# A nanobody against a HypC-family hydrogenase chaperone

Our starting design is a 116-residue nanobody that lies along a helix of its target, a bacterial hydrogenase formation chaperone of the HypC/HybG/HupF family. The structures and binding effects described here come from models, and experiments might show something different.

Target: MCMAIPSQIRSIDGVNATVECFGVSRVVNLMLLPEPAAVGDYVIVQAGGFAMEKLEPADALEALDYFARVLVEP

Starting nanobody: QVQLQESGGGLVQPGGSLRLSCAASGDFHSIKILGWYRQSPGKQRELVATILSGGGTIHVYSVKGRFTISRENAKNAWYLQMNSLKPEDTGVYYCHAYLSRSAQSWGQGTQVTVSS

Folding the sequences together gives this model.
Amino acid sequence: MCMAIPSQIRSIDGVNATVECFGVSRVVNLMLLPEPAAVGDYVIVQAGGFAMEKLEPADALEALDYFARVLVEP
Amino acid sequence: QVQLQESGGGLVQPGGSLRLSCAASGDFHSIKILGWYRQSPGKQRELVATILSGGGTIHVYSVKGRFTISRENAKNAWYLQMNSLKPEDTGVYYCHAYLSRSAQSWGQGTQVTVSS
Repeated sequence: MCMAIPSQIRSIDGVNATVECFGVSRVVNLMLLPEPAAVGDYVIVQAGGFAMEKLEPADALEALDYFARVLVEP
Repeated sequence: QVQLQESGGGLVQPGGSLRLSCAASGDFHSIKILGWYRQSPGKQRELVATILSGGGTIHVYSVKGRFTISRENAKNAWYLQMNSLKPEDTGVYYCHAYLSRSAQSWGQGTQVTVSS
């Protein structure tokens, strides 16, 4: 589960968004975000499929590189 | 090379608090990212929290609002403040330093036991 790993918003449809994490897409609910979301934003998704917070792009990319090395190491 | 040493673990009652410390030596100026992980008996090591090079933090859902990762730059130390502890938080806690794709280090671990 990618619960702590940033996911990028690829599309938004109402309160739902399609996000992508390491090439895997899923639909998440945006209602719990404290600020507006846009396509291209990075979010942290909790169990149950709710986006909980946005990350700045630089932080998100750094975190993704880190998690790829630590969690998906050969 | 970086060496890490955790401290601050112990036995605590449910609802209590602990502050874990991760002290770095060696090439600690090169540490970009630090993470806290834990391993409960019979389970795989799991992420708890990460602090990024710019100071941004990520906490897993099960600890969000209860645990806070932080860094004290002047002391080359990282912390995990653990409040409202639960029995399921019991485990060995490790800090992990990430310097680059080819340079990372784990601490030895510190035991946290939450039991009445």

Numbering runs sequentially along each chain, without an antibody scheme. The binder's I33, Y37, T50, H96 and Y98 surround Y66 on the target helix. In CDR2, L52 rests on target D59, E62 and A63, S53 hydrogen-bonds to E62, and I58 touches A4, L55 and F67. Framework residue K64 forms a salt bridge with target E53, on a strand.

Every replacement is made in the binder, and each mutant is compared with the template, the best design so far.

## The face against the helix

Could you say whether the binder attaches better after G35A, in CDR1? Yes, it is predicted to attach better, and this mutant becomes the template. Glycine hardly reaches target Y66, whereas alanine's methyl group lies against it, probably filling a small gap. T50 loses its contact with that ring, while the backbones of binder G54 and G56 gain hydrogen bonds to target D59.

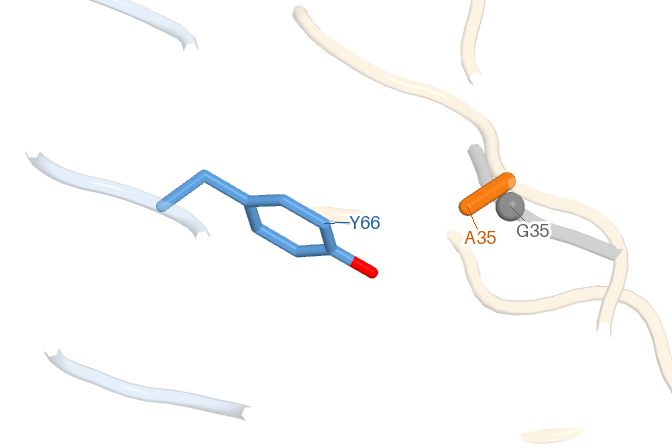
G35A beside target Y66, with the old residue in gray, the new in orange and the target in blue. Dashes in these pictures mark polar contacts in a single prediction; the description keeps to bonds found in a majority of the models.

Does I58F, in CDR2, improve binding? No, predicted binding is worse. Isoleucine fits among target A4, P6, I44, L55 and F67. Phenylalanine keeps only F67 of these and meets I5 and L71, as the binder shifts and A35 leaves target Y66. The rigid ring seems to be the wrong shape for this hydrophobic patch.

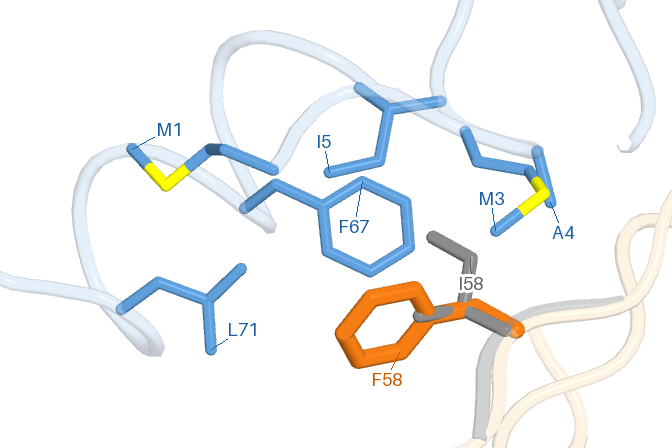
I58F with target A4, I5, F67 and L71, the old binder overlaid on the new pose.

What would you predict for complex formation with G55V+Y98R? It is predicted to be strongly disfavored, and no reliable pose emerges. In the template, G55 of CDR2 grazes target D59, and Y98 of CDR3 lies on Y66 and R69. Valine may strain the loop, or arginine may repel R69, but we cannot separate the two.

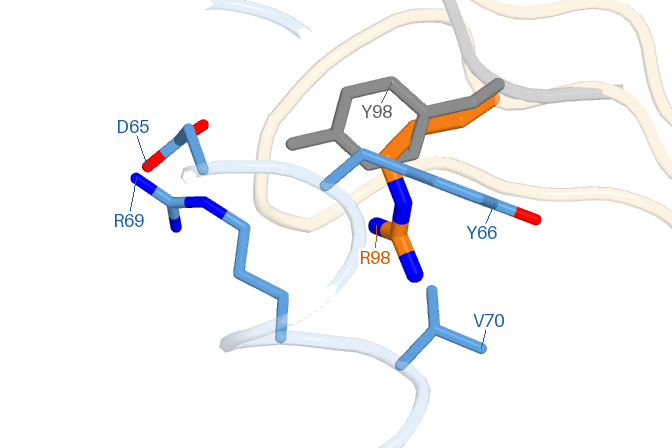
Y98R overlaid on the template's pose, near target D65, Y66, R69 and V70.

What affinity change is expected for S53R, in CDR2? A large decrease. Serine bonds to target E62 through both backbone and side chain. Arginine keeps the backbone bond and forms a salt bridge, while I58 loses target F67. The contacts hardly explain so large a loss, though a short hydroxyl may seat the loop better than a long side chain.

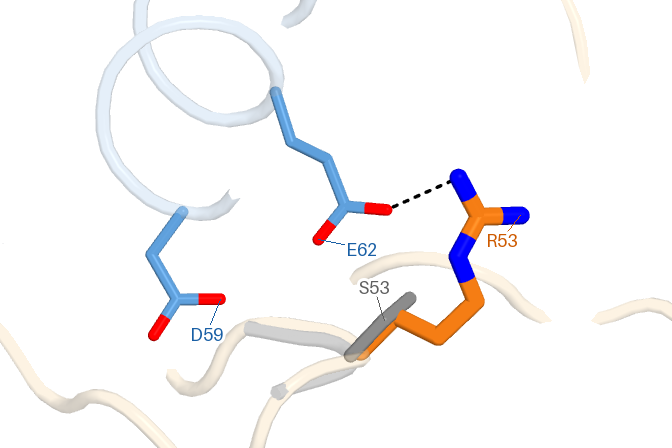
S53R with target D59 and E62.

## The margins of the helix contact

Would you say the binder attaches better after I33V, in CDR1? Yes, it attaches better in the model, and V33 joins the template. Valine touches target E62 and Y66 just as isoleucine does, and now Y37 also presses against Y66 and L52 against E62. Removing one carbon plausibly lets these neighbors settle closer.

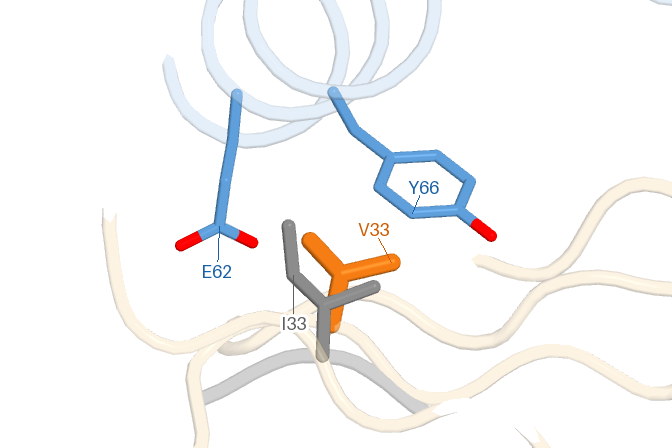
I33V with target E62 and Y66.

Does S102K, in CDR3, raise binding? No, computed binding stays about the same, so the template stands. Neither serine nor lysine makes a lasting contact with the target here, and the added charge apparently finds no partner.

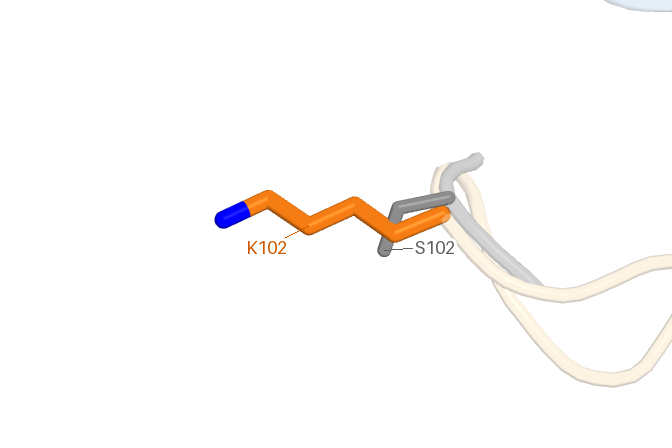
S102K, with no target residue near enough to draw.

How should G54S, in CDR2, affect complex formation? It is predicted to leave it essentially unaffected, and the template keeps its glycine. Serine's side chain takes over the hydrogen bond that the glycine backbone makes to target D59. G56 loses its own bond to D59, while T50 and V60 pick up target F67 and A4, in what looks like an even trade.

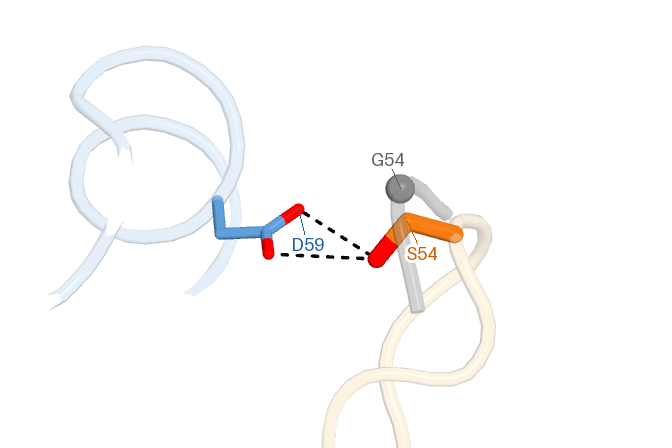
G54S with target D59.

## CDR2 and its neighbors at the acidic patch

What do we expect for the affinity of G56E+Y98F? A steep drop. Glutamate at 56 lands close to target E53 and D59, both negative, and the backbone bonds from positions 54 and 56 to D59 disappear. Phenylalanine at 98 still covers target Y66 and R69 but lacks the hydroxyl that bonds to D65. Repulsion is a plausible cause, though either replacement could contribute.

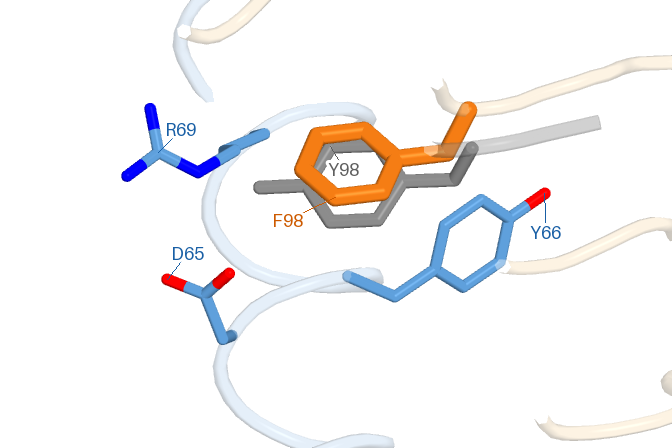
Y98F with target D65, Y66 and R69.

Can you tell whether the binder attaches better after L52R+G54P? No, it is predicted to attach far less well, without a dependable pose. Leucine normally lies across target D59, E62 and A63, and G54 donates a backbone hydrogen bond to D59. Proline cannot donate that bond, and arginine may fit poorly in leucine's place, so both are suspects.

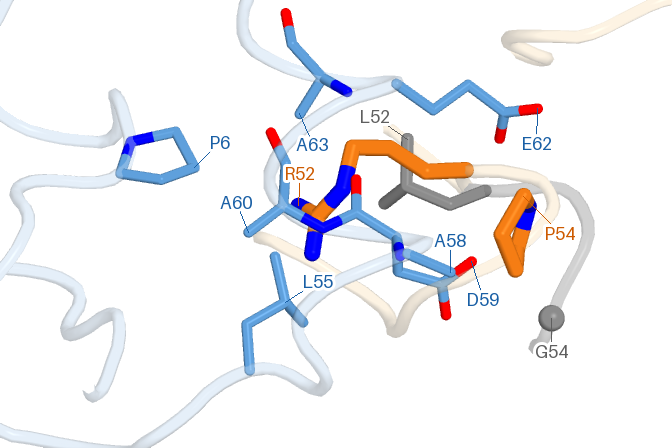
L52R+G54P overlaid on the template's pose, near target L55, D59, E62 and A63.

Does V33Y+G55L make the binder bind better? No, modelled binding is much worse. Tyrosine leaves target E62 and bonds to the backbone of A63, while leucine spreads over D59 and A63, where glycine makes almost no contact. The binder shifts, and both A35 and Y37 lose target Y66. The combined bulk probably pries it out of position.

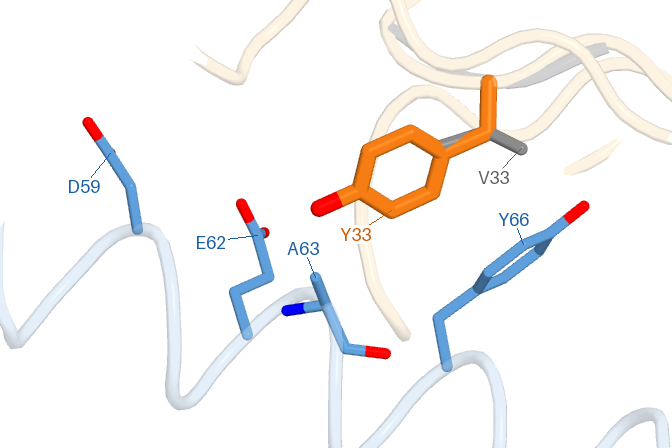
V33Y with target E62, A63 and Y66, the old binder overlaid on the new pose.

What is your prediction for complex formation with S53F? The model strongly disfavors it and finds no convincing pose. Phenylalanine has no hydroxyl to offer target E62 and puts a large nonpolar ring beside that charge. As with arginine, a bigger residue seems a poor substitute for this serine.

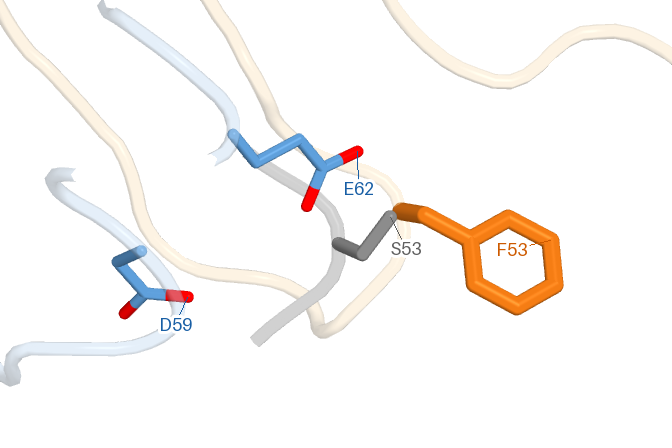
S53F with target D59 and E62.

What happens to the expected affinity with K32A+T50G? It falls sharply, and the pose becomes uncertain. K32 in CDR1 only brushes target E62, and T50 in CDR2 only brushes F67, so direct contacts explain little. Lysine may supply longer-range attraction, or threonine may support the structure beneath CDR2.

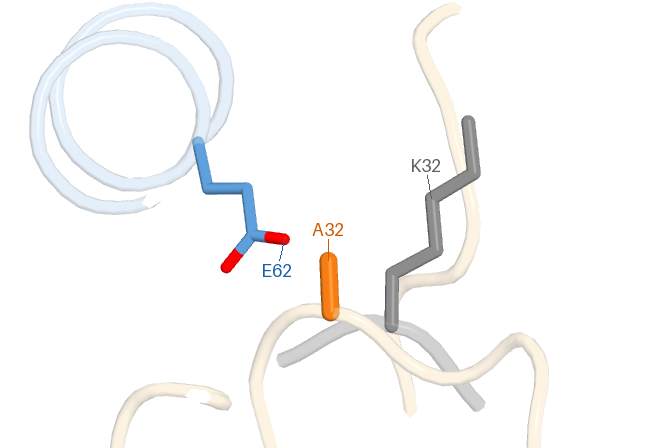
K32A with target E62.

Could you judge whether the binder attaches better after G54S+G56K? Yes, attachment is predicted to improve, and both replacements enter the template. Serine again bonds to target D59. Lysine gives up glycine's backbone bond to D59, but lies along target L55 and D59 and forms a salt bridge with E53. Since G54S alone makes little difference, lysine probably supplies the gain, with a charge that complements this patch.

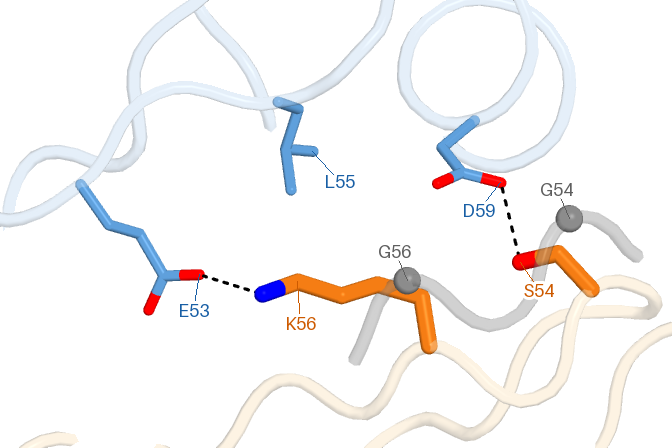
G54S+G56K with target E53, L55 and D59.

Does S53K+Y98F strengthen binding? No, predicted binding is far weaker. Lysine keeps the backbone bond to target E62 but loses serine's side-chain bond and forms no salt bridge. Phenylalanine touches target Y66 and R69 much as tyrosine does. The loss fits the other results at 53, although Y98F is never tested alone and may share the blame.

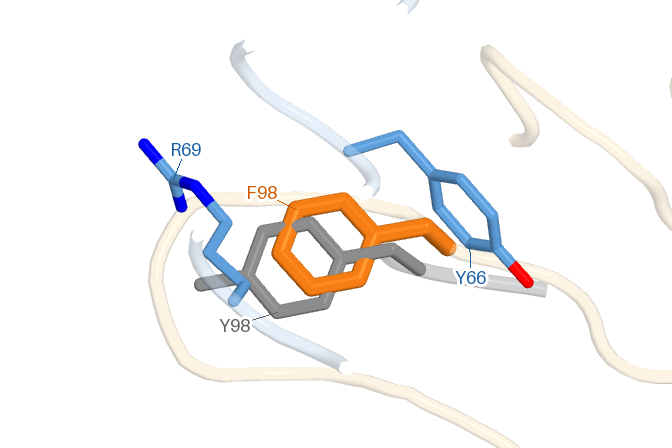
Y98F with target Y66 and R69.

## CDR1 between target E62 and Y66

What would you forecast for complex formation with V33Y alone? It is predicted to be disfavored. Tyrosine keeps valine's contacts with target E62 and Y66 and adds a hydrogen bond to D65. However, T50, I58 and H59 lose their contacts with target F67, L55 and Q46, and K32 comes near the like charge of R69. The ring seems to gain locally at the expense of the wider fit.

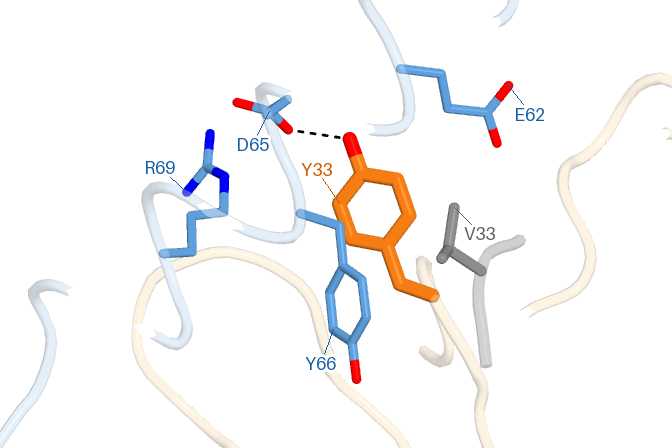
V33Y with target E62, D65, Y66 and R69.

What affinity change do we expect for V33K? A large decrease. Lysine touches the same two target residues as valine and even forms a salt bridge with E62, but K56 loses target L55 and I58 loses I44. Together with isoleucine and tyrosine, this suggests that the space suits a small nonpolar residue.

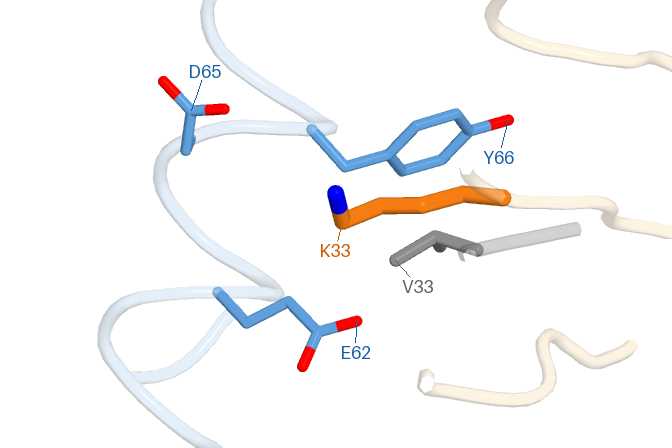
V33K with target E62, D65 and Y66.

## CDR2 and CDR3 on opposite flanks

Would you say the binder attaches better after K56R+Q104L? Yes, the model has it attaching better, and the pair is carried into the template. Arginine keeps the salt bridge to target E53 and adds a hydrogen bond to the backbone of K54. In CDR3, glutamine only skims target R69 and V70, whereas leucine nestles against Y66, R69 and E73, and nearby W106 now bonds to E73. Either flank, or both, could account for the gain.

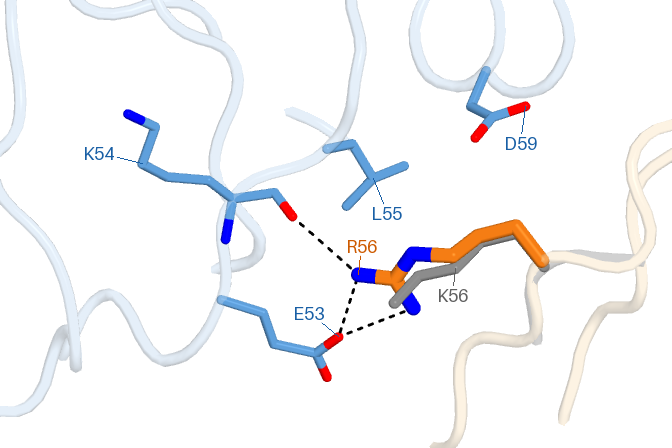
K56R with target E53, K54, L55 and D59.

Does Y98W+S102V, both in CDR3, increase binding? No, predicted binding is about level, and the template is unchanged. Tryptophan covers target D65, Y66 and R69 but loses tyrosine's hydrogen bond to D65. Valine gives up the bond that S102 now makes to R69. A new bond from the backbone of binder R101 to target R69 may compensate.

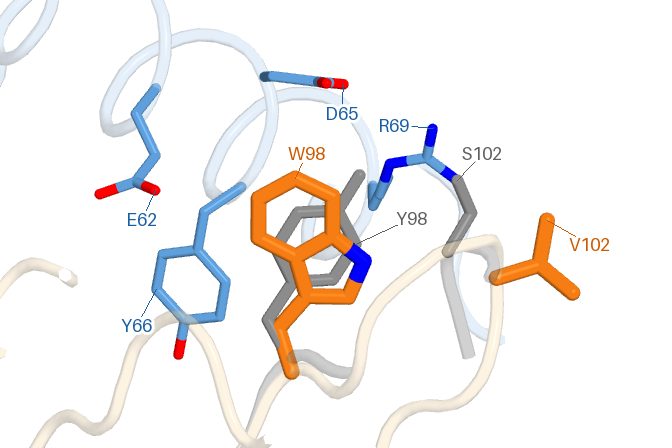
Y98W+S102V with target D65, Y66 and R69.

What do you predict for complex formation with R56I+L104F? It comes out less favored in the model. Isoleucine touches only target D59, losing arginine's salt bridge to E53, its bond to K54 and its contact with L55. Phenylalanine keeps leucine's partners and adds target V70. The lost polar contacts are the likelier cause, though neither replacement is isolated.

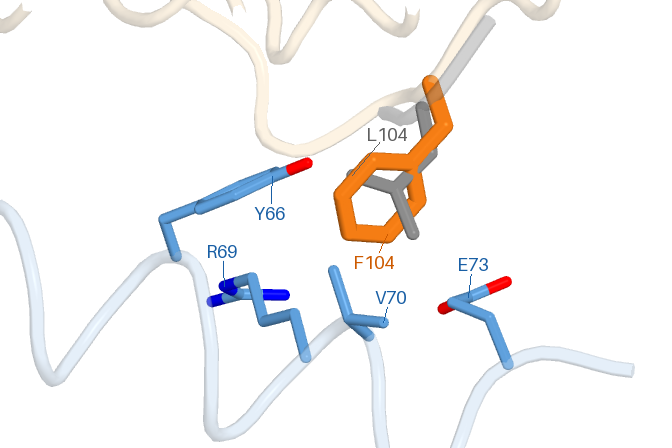
L104F with target Y66, R69, V70 and E73.

## What this target wants

The best design is the K56R+Q104L mutant, which differs from the start by I33V+G35A+G54S+G56R+Q104L. It is predicted to bind far better than the starting design, with a confidently modelled interface.

Final nanobody: QVQLQESGGGLVQPGGSLRLSCAASGDFHSIKVLAWYRQSPGKQRELVATILSSGRTIHVYSVKGRFTISRENAKNAWYLQMNSLKPEDTGVYYCHAYLSRSALSWGQGTQVTVSS

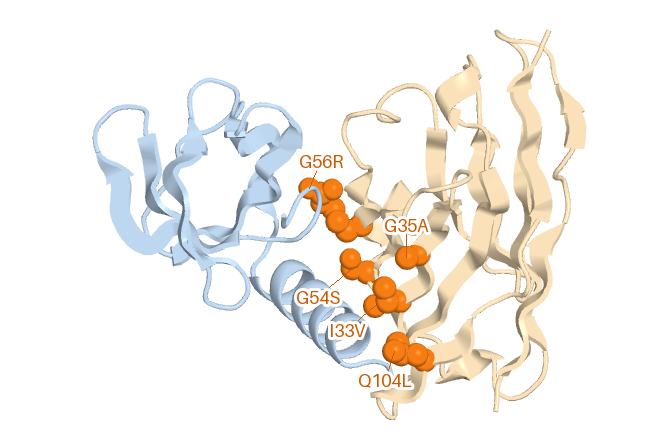
The final complex, with the target pale blue, the binder pale orange and the changed side chains as orange spheres.

The predictions favor a close fit around target Y66. That means small nonpolar residues at binder positions 33 and 35, hydrogen bonds from Y37 and H96, and an aromatic ring at 98. Leucine at 104, with W106, extends this surface to target E73.

In CDR2, they favor serine at 53 for target E62, glycine or serine at 54 for D59, and a long positive side chain at 56 for E53. Branched aliphatic residues at 52 and 58 cover the neighboring surface, with isoleucine preferred to phenylalanine at 58.

They argue against bulky or charged residues at 33 and 53, even ones that form a salt bridge with target E62. On the weaker evidence of paired replacements, they also discourage an acidic or nonpolar side chain at 56, proline at 54, bulk at 55, and trimming K32 and T50 together.